# Reshaping a nanobody against a stress-response A/B barrel protein

The starting design was a 126-residue nanobody seated against a mostly helical face of its target, a stress-response A/B barrel domain-containing protein from Gammaproteobacteria. All structures and binding changes described here were computed, and none was checked by measurement.

Target sequence: MIRHFVFVKFKDSLSDADVAEMVRLFARMADEIDEVAAFEYGPNNSTEGLTKGLEHCFNLTFATVADRDAYLPHPKHEAFKDVFVPTIADVMVFDYEVAE

Starting nanobody: EVQLVESGGGLVQAGGSLRLFCAASGFNSRKRFIAWLRQAPGKRREWVADIFNESLIFYADSVKDRFTISRDNAKNTVSLQMNSLKPEDTAIYFCARPGGTDLDTDPDDDENYAYWGQGTQVTVSS

Folding the sequences together gives this model.
Amino acid sequence: MIRHFVFVKFKDSLSDADVAEMVRLFARMADEIDEVAAFEYGPNNSTEGLTKGLEHCFNLTFATVADRDAYLPHPKHEAFKDVFVPTIADVMVFDYEVAE
Amino acid sequence: EVQLVESGGGLVQAGGSLRLFCAASGFNSRKRFIAWLRQAPGKRREWVADIFNESLIFYADSVKDRFTISRDNAKNTVSLQMNSLKPEDTAIYFCARPGGTDLDTDPDDDENYAYWGQGTQVTVSS
Repeated sequence: MIRHFVFVKFKDSLSDADVAEMVRLFARMADEIDEVAAFEYGPNNSTEGLTKGLEHCFNLTFATVADRDAYLPHPKHEAFKDVFVPTIADVMVFDYEVAE
Repeated sequence: EVQLVESGGGLVQAGGSLRLFCAASGFNSRKRFIAWLRQAPGKRREWVADIFNESLIFYADSVKDRFTISRDNAKNTVSLQMNSLKPEDTAIYFCARPGGTDLDTDPDDDENYAYWGQGTQVTVSS
């Protein structure tokens, strides 16, 4: 099982409504791709001041490495990135394997 | 295949409340995104609310603070609690799931949804 974390800072030009639209679009993309086993999103609620400005976390779960590898070039993921990537100022991606 | 069946529609007086239900059935329980849309007579279909999971929920401005979407995982149903109903809320209400090839931010775009229920009528009398 693969956990895929995407930590995002949106550009300052985006309103709260614009951010909500992007979160909704991310959730739609994840729902439409069969290889994605689970999707979570949350804004930061840590009070430690250690986010480095990355206040939005998207978490995808894949059953296998092969599912994660098929997701990356998936046409719906590529179409999503064409809309999503221009809205972000910074991103960190972190993947790890978990026993099922 | 995924099937969506709406229920709970009816006639209610302005200021009243009504609760709609969407029963989702299908082979892939991982597909959790359900939207509510509505179509008033002579108007285009408009987006009302979505739920992806218990904590990821979106509302149209016109219904915010009056409508509440929720999910009962044990019953595999999504419900729409509608409070403070107005005559303008009169419409056929549909639940739908995403699909198709269109990935834009316009939730009113019918091409964003691949699966639809048959609809349930809500009539709000003045």

Residues are numbered sequentially along each chain, not by an antibody scheme. In the binder's CDR1 loop, Phe33 lay against target Arg24, Ala27, Arg28 and Asp31. In CDR2, Asp50 formed a salt bridge with target Arg24, while Phe52 and Leu56 reached the target strand carrying Phe39. In CDR3, Leu103 sat between the target helices bearing Leu25 and Ala79.

## The helical face around target Arg28

The first mutant was L103A/Y113D. Leu103 had touched target Leu25, Arg28, Lys76 and Ala79, and Tyr113 had hydrogen-bonded to target Arg24. After these mutations, the binder was predicted to hold the target more loosely than the starting design did. Ala103 only grazed target Pro75, Asp113 lay near target Glu32, and the binder shifted. Lost packing and repulsion between the acids probably both contributed.

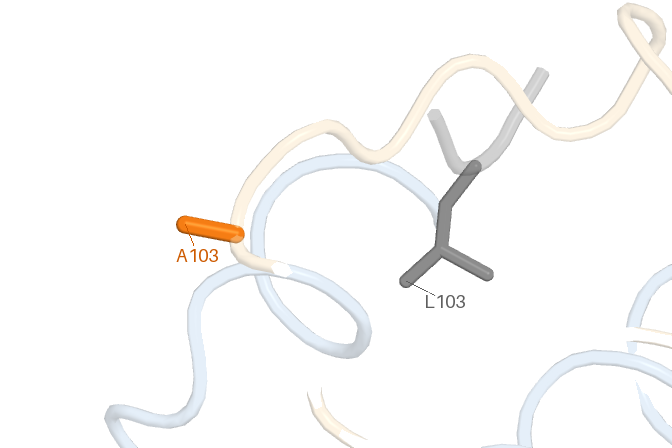
L103A with the old binder overlaid on the new pose, the old side chain gray and the new orange; target residues, blue in close-ups, are too distant to appear here. Only one of the repeated predictions is pictured each time, with dashes for its possible hydrogen bonds; the text goes by what most predictions agree on, which may be fewer bonds.

F33M/D102T replaced the ring lying along the target's Arg24–Asp31 stretch and a CDR3 residue whose backbone bonded to target Arg28. The pair appeared beneficial to predicted binding and became the current lead. Met33 kept contact with target Arg28 and Asp31, while Thr102 merely brushed target Lys76. The contacts, which thinned overall, do not explain the gain.

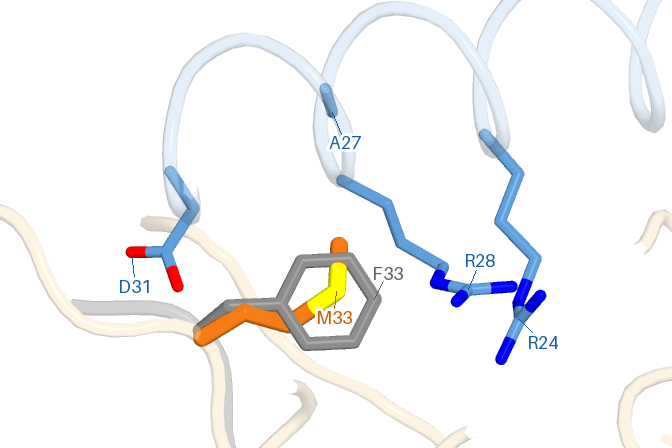
F33M beside target Arg24, Ala27, Arg28 and Asp31.

Next came N28D/F52K/L103F/T105L. Binder Asn28 had no stable contact, Phe52 touched target Ala27, Asp31 and Phe39, Leu103 lay between the helices, and Thr105 met target Met22. According to the prediction, this mutant bound better than the current lead, which it replaced. Lys52 and binder Arg32 formed salt bridges with target Asp31, taking over from binder Arg97. Phe103 contacted target Arg28, Met29, Glu32, Ala79 and Phe80, and Leu105 reached target Leu25 and Val83. Charge pairing and hydrophobic burial may both have helped.

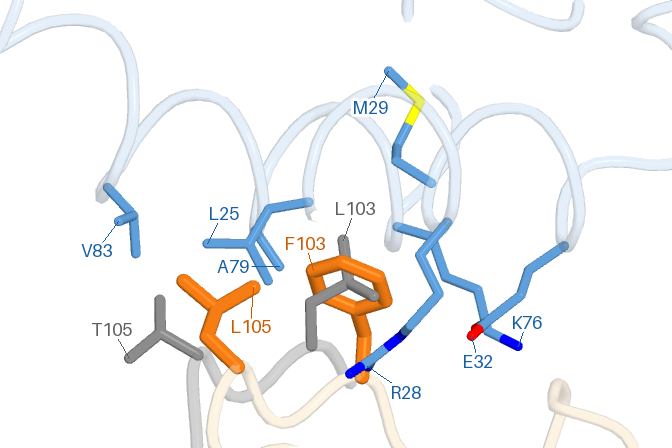
L103F/T105L among target Leu25, Arg28, Met29, Glu32, Lys76, Ala79 and Val83.

R32W/M33Q/F103L/L105F altered the CDR1 residues beside target Asp31 and swapped the CDR3 side chains facing target Met29 and Leu25. The model suggested much lower affinity. The binder moved, with Phe105 occupying the groove between the helices and Leu103 displaced toward target Pro75. Trp32 offered target Asp31 no salt bridge, and refilling the groove apparently could not offset these disturbances.

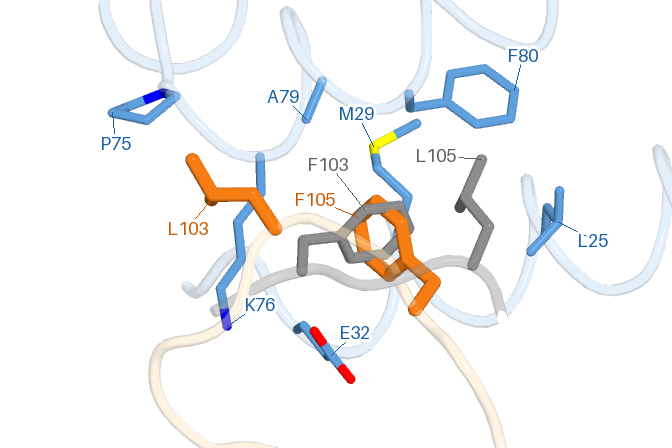
F103L/L105F near target Leu25, Met29, Pro75, Lys76 and Phe80.

In M33K/G99Y/F103E, Met33 had rested on target Ala27, Arg28 and Asp31, Gly99 had skimmed target Glu32 and Lys76, and Phe103 had filled the groove. The mutant was expected to hold on far more loosely, and no reliable bound arrangement emerged. Placing charges at hydrophobic packing positions is a plausible cause.

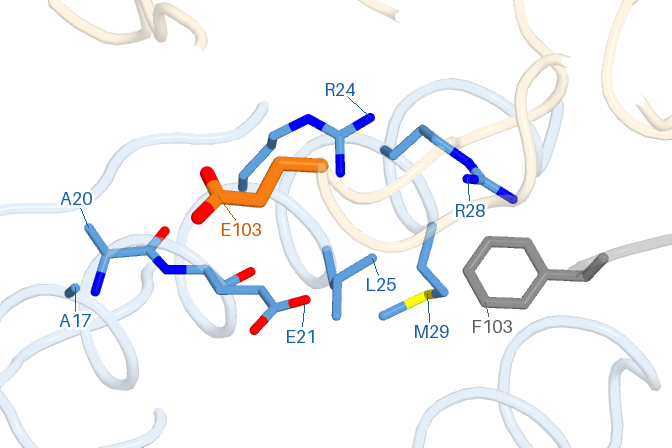
F103E, overlaid on the earlier design's pose, with target Glu21, Arg24, Leu25, Arg28 and Met29.

L105Y/P107W enlarged Leu105, which touched target Leu25 and Val83, and Pro107, which just reached target Arg24. In the model, the pair appeared detrimental to binding. Tyr105 met target Met22 and Val83, while Trp107 hydrogen-bonded to target Glu21 and lay across Arg24, Leu25 and Arg28. These added contacts leave the decline unexplained, though removing proline may have loosened the loop.

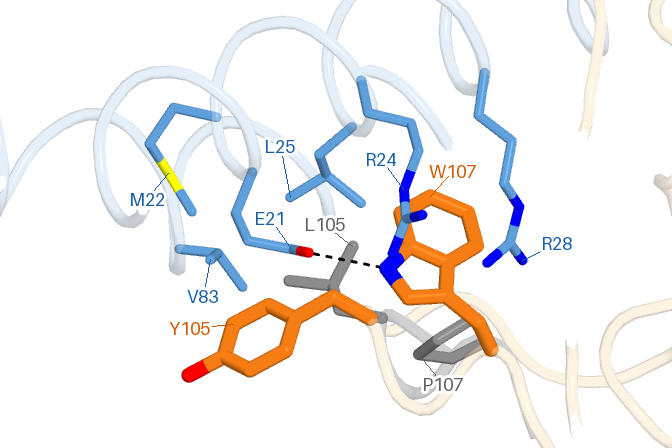
L105Y/P107W with target Glu21, Met22, Arg24, Leu25, Arg28 and Val83.

R32Y/F103Y replaced a salt-bridge partner of target Asp31 and added a hydroxyl to the ring in the groove. The prediction had this mutant binding far worse than the current lead. Tyr103 stayed in the groove and hydrogen-bonded to target Glu32, but Tyr32 lacked the salt bridge, and binder Met33 and Leu105 lost some packing. The new hydrogen bond probably could not repay those losses.

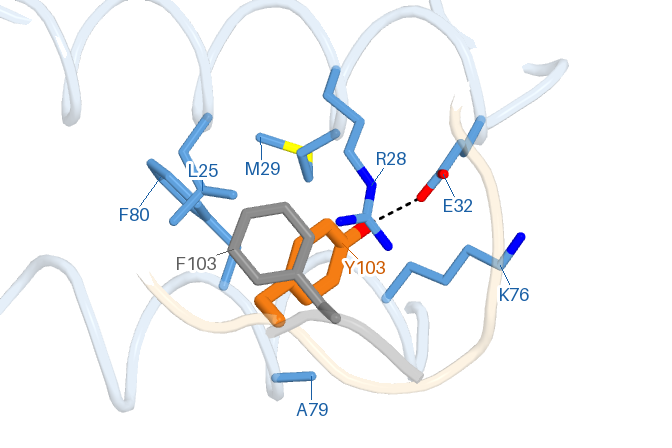
F103Y, with the old binder overlaid on the new pose, among target Leu25, Arg28, Met29, Glu32 and Phe80.

## The strand edge and the charged contacts

L56Q/Y113F/A114D changed Leu56, which lay on target Phe39 and Tyr41, Tyr113, now only grazing target Arg24, and Ala114, which had no lasting contact. The model suggested higher affinity, and the mutant became the current lead. Gln56 still touched target Phe39, while Phe113 and Asp114 made little or no contact. Elsewhere, binder Asp50 gained a salt bridge to target Arg28, and Leu105 settled against target Arg24 and Arg28, so the benefit may have been indirect.

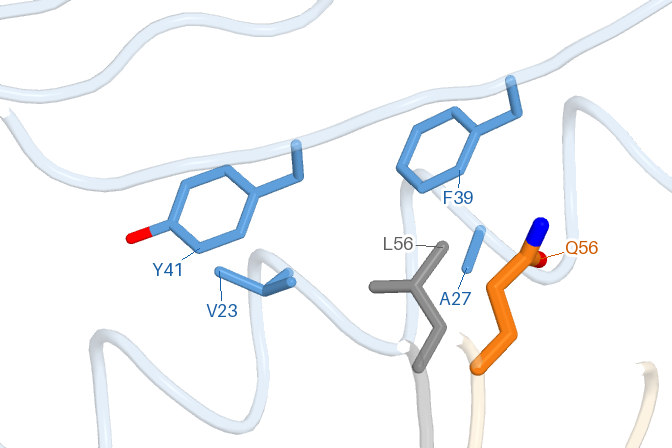
L56Q beside target Val23, Ala27, Phe39 and Tyr41.

K52F/L105T/F113Y restored starting residues. Lys52 had paired with target Asp31, Leu105 had covered target Glu21, Arg24, Leu25 and Arg28, and Phe113 had brushed that same Arg28. Afterward, the computed hold was far looser. Phe52 regained target Phe39 and Tyr113 bonded to target Arg24, but Thr105 hardly reached the helix. Losing the Lys52 salt bridge and Asp50's link to target Arg28 probably added to the cost.

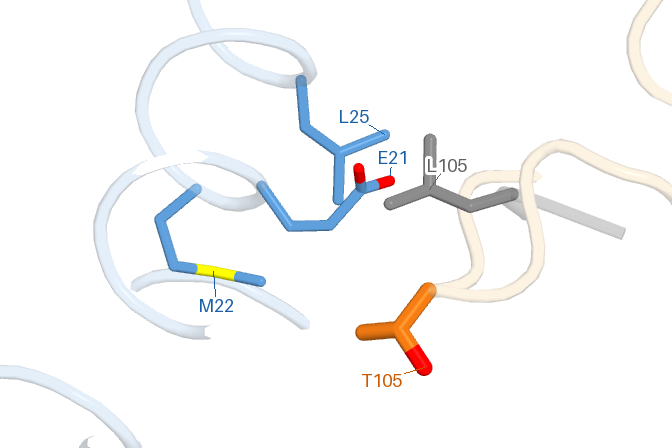
L105T, with the old binder overlaid on the new pose, near target Glu21, Met22 and Leu25.

R32S/D50Y changed Arg32, paired with target Asp31, and Asp50, paired with target Arg24 and Arg28. The mutations appeared severely detrimental to predicted binding. The binder could not be placed with confidence, plausibly because neutral side chains no longer complemented the helix's charges.

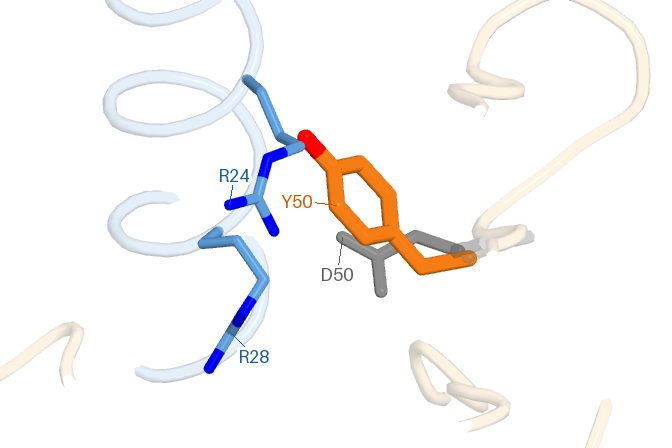
D50Y, overlaid on the earlier design's pose, beside target Arg24 and Arg28.

## Along the target helix from Glu21 to Asp31

M33L/L105W kept both positions hydrophobic. Met33 had touched target Ala27, Arg28 and Asp31, and Leu105 the target's Glu21–Arg28 patch. According to the prediction, the mutant bound far worse. Leu33 retained only target Asp31, Trp105 met target Leu25 and Arg28, and the binder shifted, separating Asp50 and Phe103 from target Arg28. Shape seemed to matter as well as hydrophobicity.

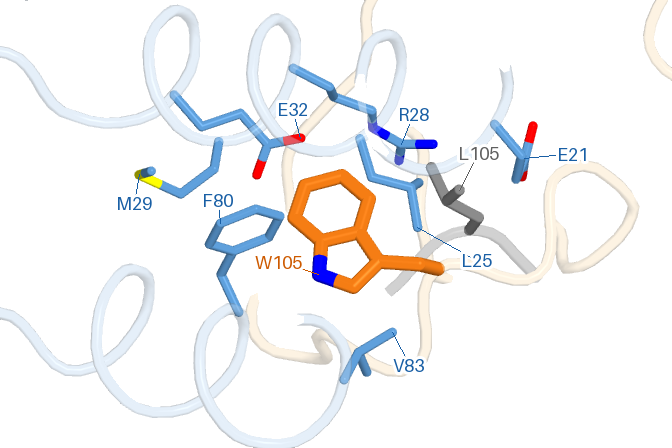
L105W among target Glu21, Leu25, Arg28, Met29, Phe80 and Val83.

In K31R/Q56L/L105T, binder Lys31 had scarcely met target Asp31, Gln56 had touched target Phe39, and Leu105 had covered its helical patch. The model put affinity lower than before. Arg31 and Leu56 behaved like their predecessors, but Thr105 kept only target Leu25, and Asp50 lost target Arg28. That points toward L105T without isolating it.

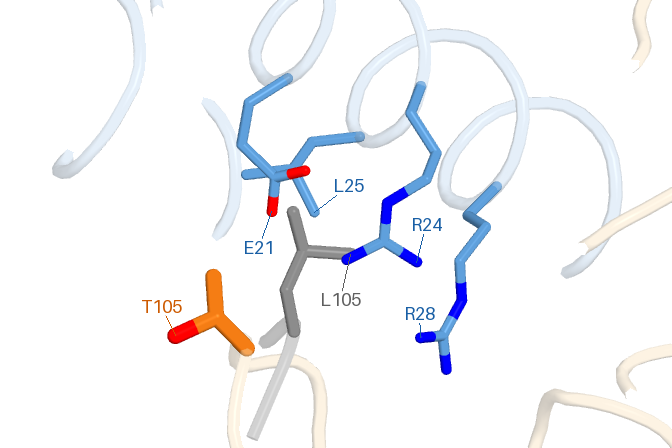
L105T facing target Glu21, Arg24, Leu25 and Arg28.

D28N/K31R/Q56L/L105T repeated those mutations and also changed binder Asp28, which had no stable contact. This binder was likewise predicted to hold on more loosely than the current lead. Arg31 bonded to the backbone of target Val36, Leu56 added target Tyr41, and Thr105 touched target Leu25 and Val83. Asp50 again lost target Arg28, which may have outweighed the peripheral gains.

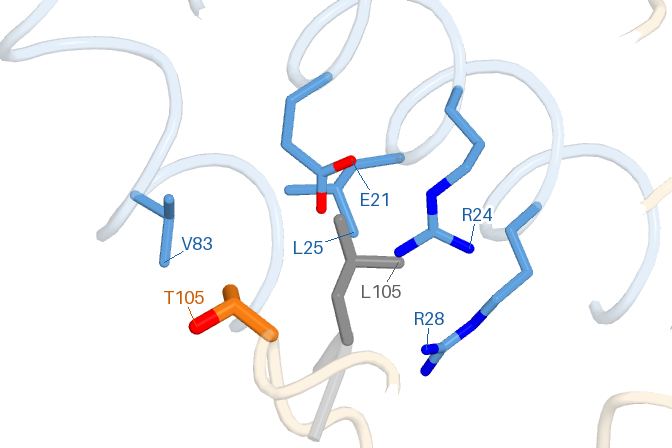
L105T with target Glu21, Arg24, Leu25, Arg28 and Val83.

## The loops and their anchoring side chains

S29G/D104S changed binder Ser29, which made no persistent contact, and Asp104, which lightly touched target Arg28. The pair appeared beneficial to modelled binding and was carried forward in the current lead. Gly29 and Ser104 remained just as peripheral, so direct contacts offer no explanation. Altered loop flexibility or overall charge might have played a part.

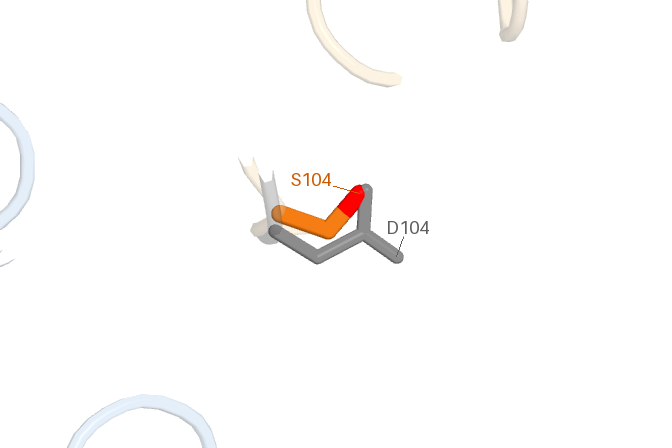
D104S, with no target residue near enough to be drawn.

D50Y/G99T replaced the partner of target Arg24 and Arg28, along with the glycine near target Glu32 and Lys76. The mutant was predicted to bind far worse, with no dependable pose. Both mutants containing Tyr50 thus ended alike, suggesting that the target arginines favor a small acidic partner, although D50Y was never tested alone.

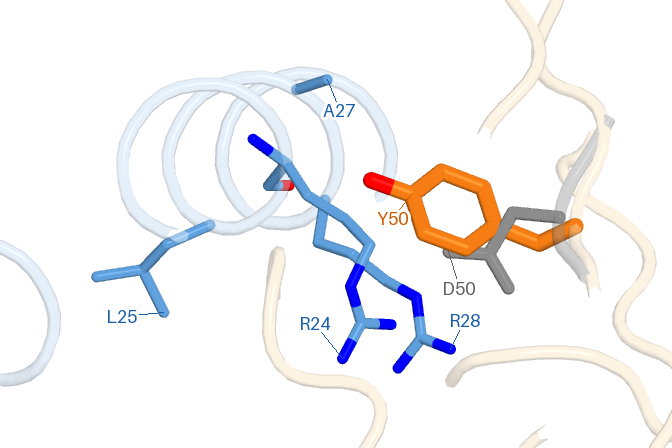
D50Y, overlaid on the earlier design's pose, with target Arg24, Leu25, Ala27 and Arg28.

In A35V/F103S/S104G, Ala35 and Ser104 had grazed target Arg28, while Phe103 had spanned the groove from target Leu25 to Phe80. The model suggested lower affinity. Val35 stayed marginal, Ser103 hydrogen-bonded to target Glu32 and touched Lys76, and the Gly104 backbone bonded to target Arg28. These polar contacts probably could not replace a buried ring.

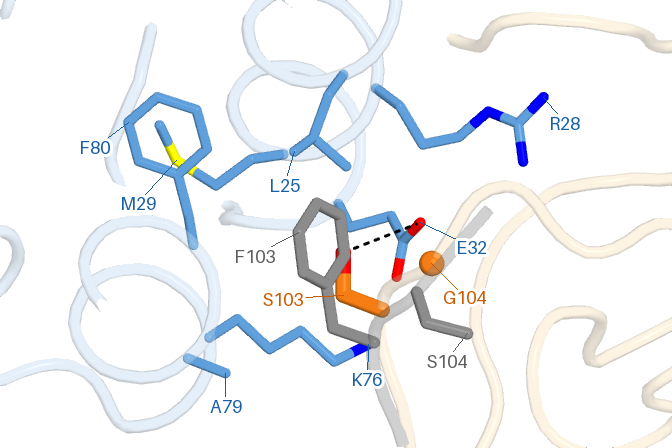
F103S/S104G among target Leu25, Arg28, Met29, Glu32, Lys76 and Phe80.

K52I/L105T changed the lysine paired with target Asp31 and the leucine on the target's Glu21–Arg28 patch. The predicted hold became far looser. Ile52 lay against target Ala27 and Asp31, Thr105 met target Met22, and the binder shifted, with Asp50 losing target Arg28. Nonpolar contact at position 52 seemed a poor substitute for charge pairing.

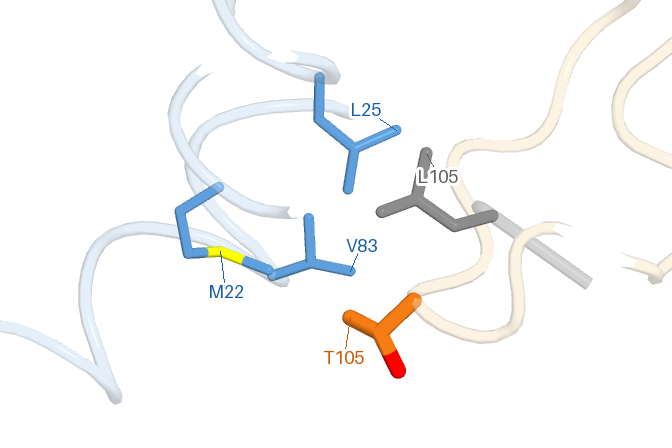
L105T, with the old binder overlaid on the new pose, beside target Met22, Leu25 and Val83.

K52F/Q56L/T102K/L105T altered those same positions, plus Gln56 on target Phe39 and Thr102 at the fringe of target Glu32 and Lys76. The set appeared strongly detrimental to computed binding. Phe52 and Leu56 touched target Phe39, Lys102 stayed marginal, and Thr105 kept only target Leu25. Target Asp31 lost its salt bridges to binder positions 32 and 52, and Asp50 lost target Arg28. Every L105T mutant that also removed Lys52 fell further than those retaining it, suggesting that the lysine mattered.

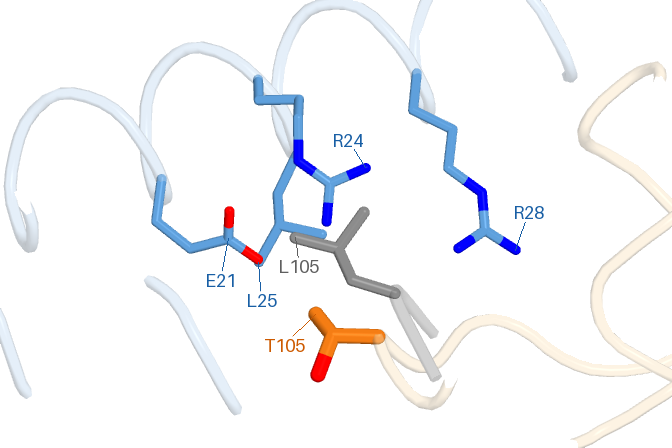
L105T near target Glu21, Arg24, Leu25 and Arg28.

M33D/L105Y changed the methionine on target Ala27, Arg28 and Asp31 and the leucine over target Leu25. According to the prediction, the mutant bound far worse, and its placement was uncertain. Asp33 may have repelled target Asp31, while Tyr105 may have fitted poorly.

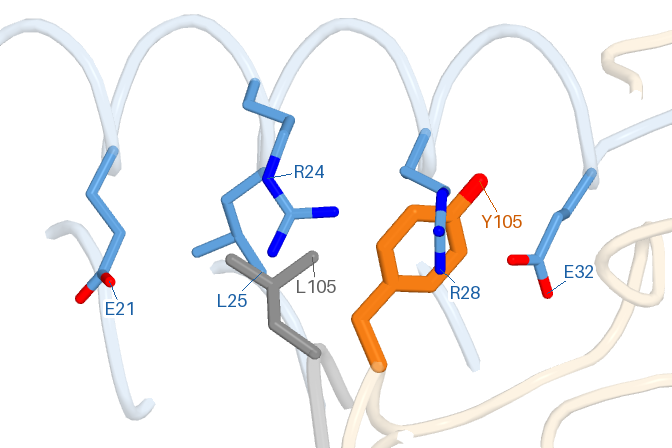
L105Y, overlaid on the earlier design's pose, with target Glu21, Arg24, Leu25, Arg28 and Glu32.

## The interface as a whole

The best design was the lead established by S29G/D104S, carrying N28D/S29G/F33M/F52K/L56Q/D102T/L103F/D104S/T105L/Y113F/A114D. It was predicted to bind far better than the start, through a confidently modelled interface.

Final nanobody: EVQLVESGGGLVQAGGSLRLFCAASGFDGRKRMIAWLRQAPGKRREWVADIKNESQIFYADSVKDRFTISRDNAKNTVSLQMNSLKPEDTAIYFCARPGGTTFSLDPDDDENFDYWGQGTQVTVSS

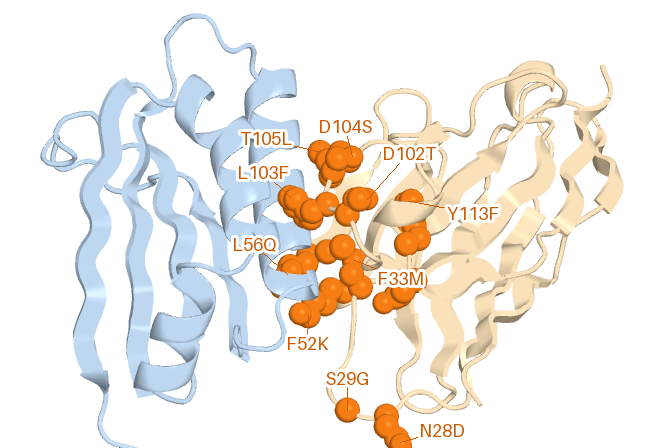
The final complex, with the target pale blue, the binder pale orange and side chains that differ from the start as orange spheres.

The predictions favored a binder that matched the target helix's charges: acidic Asp50 facing target Arg24 and Arg28, and basic Arg32 and Lys52 facing target Asp31, joined there by binder Arg30. They also favored well-fitted hydrophobic side chains: flexible Met33 over target Ala27 and Arg28, aromatic Phe103 in the groove by target Met29 and Phe80, and medium-sized Leu105 over target Leu25. Binder Trp47, Phe58 and Pro98 supplied further packing but were never varied.

Because mutations always came in groups, preferences at single positions remain inferences. The predictions argued against neutralizing binder positions 32, 50 or 52, putting charge or branching at 33, making 103 smaller or more polar, and giving 105 either threonine or an aromatic ring. Extra contacts generally did not pay when they disturbed the central salt bridges and packing.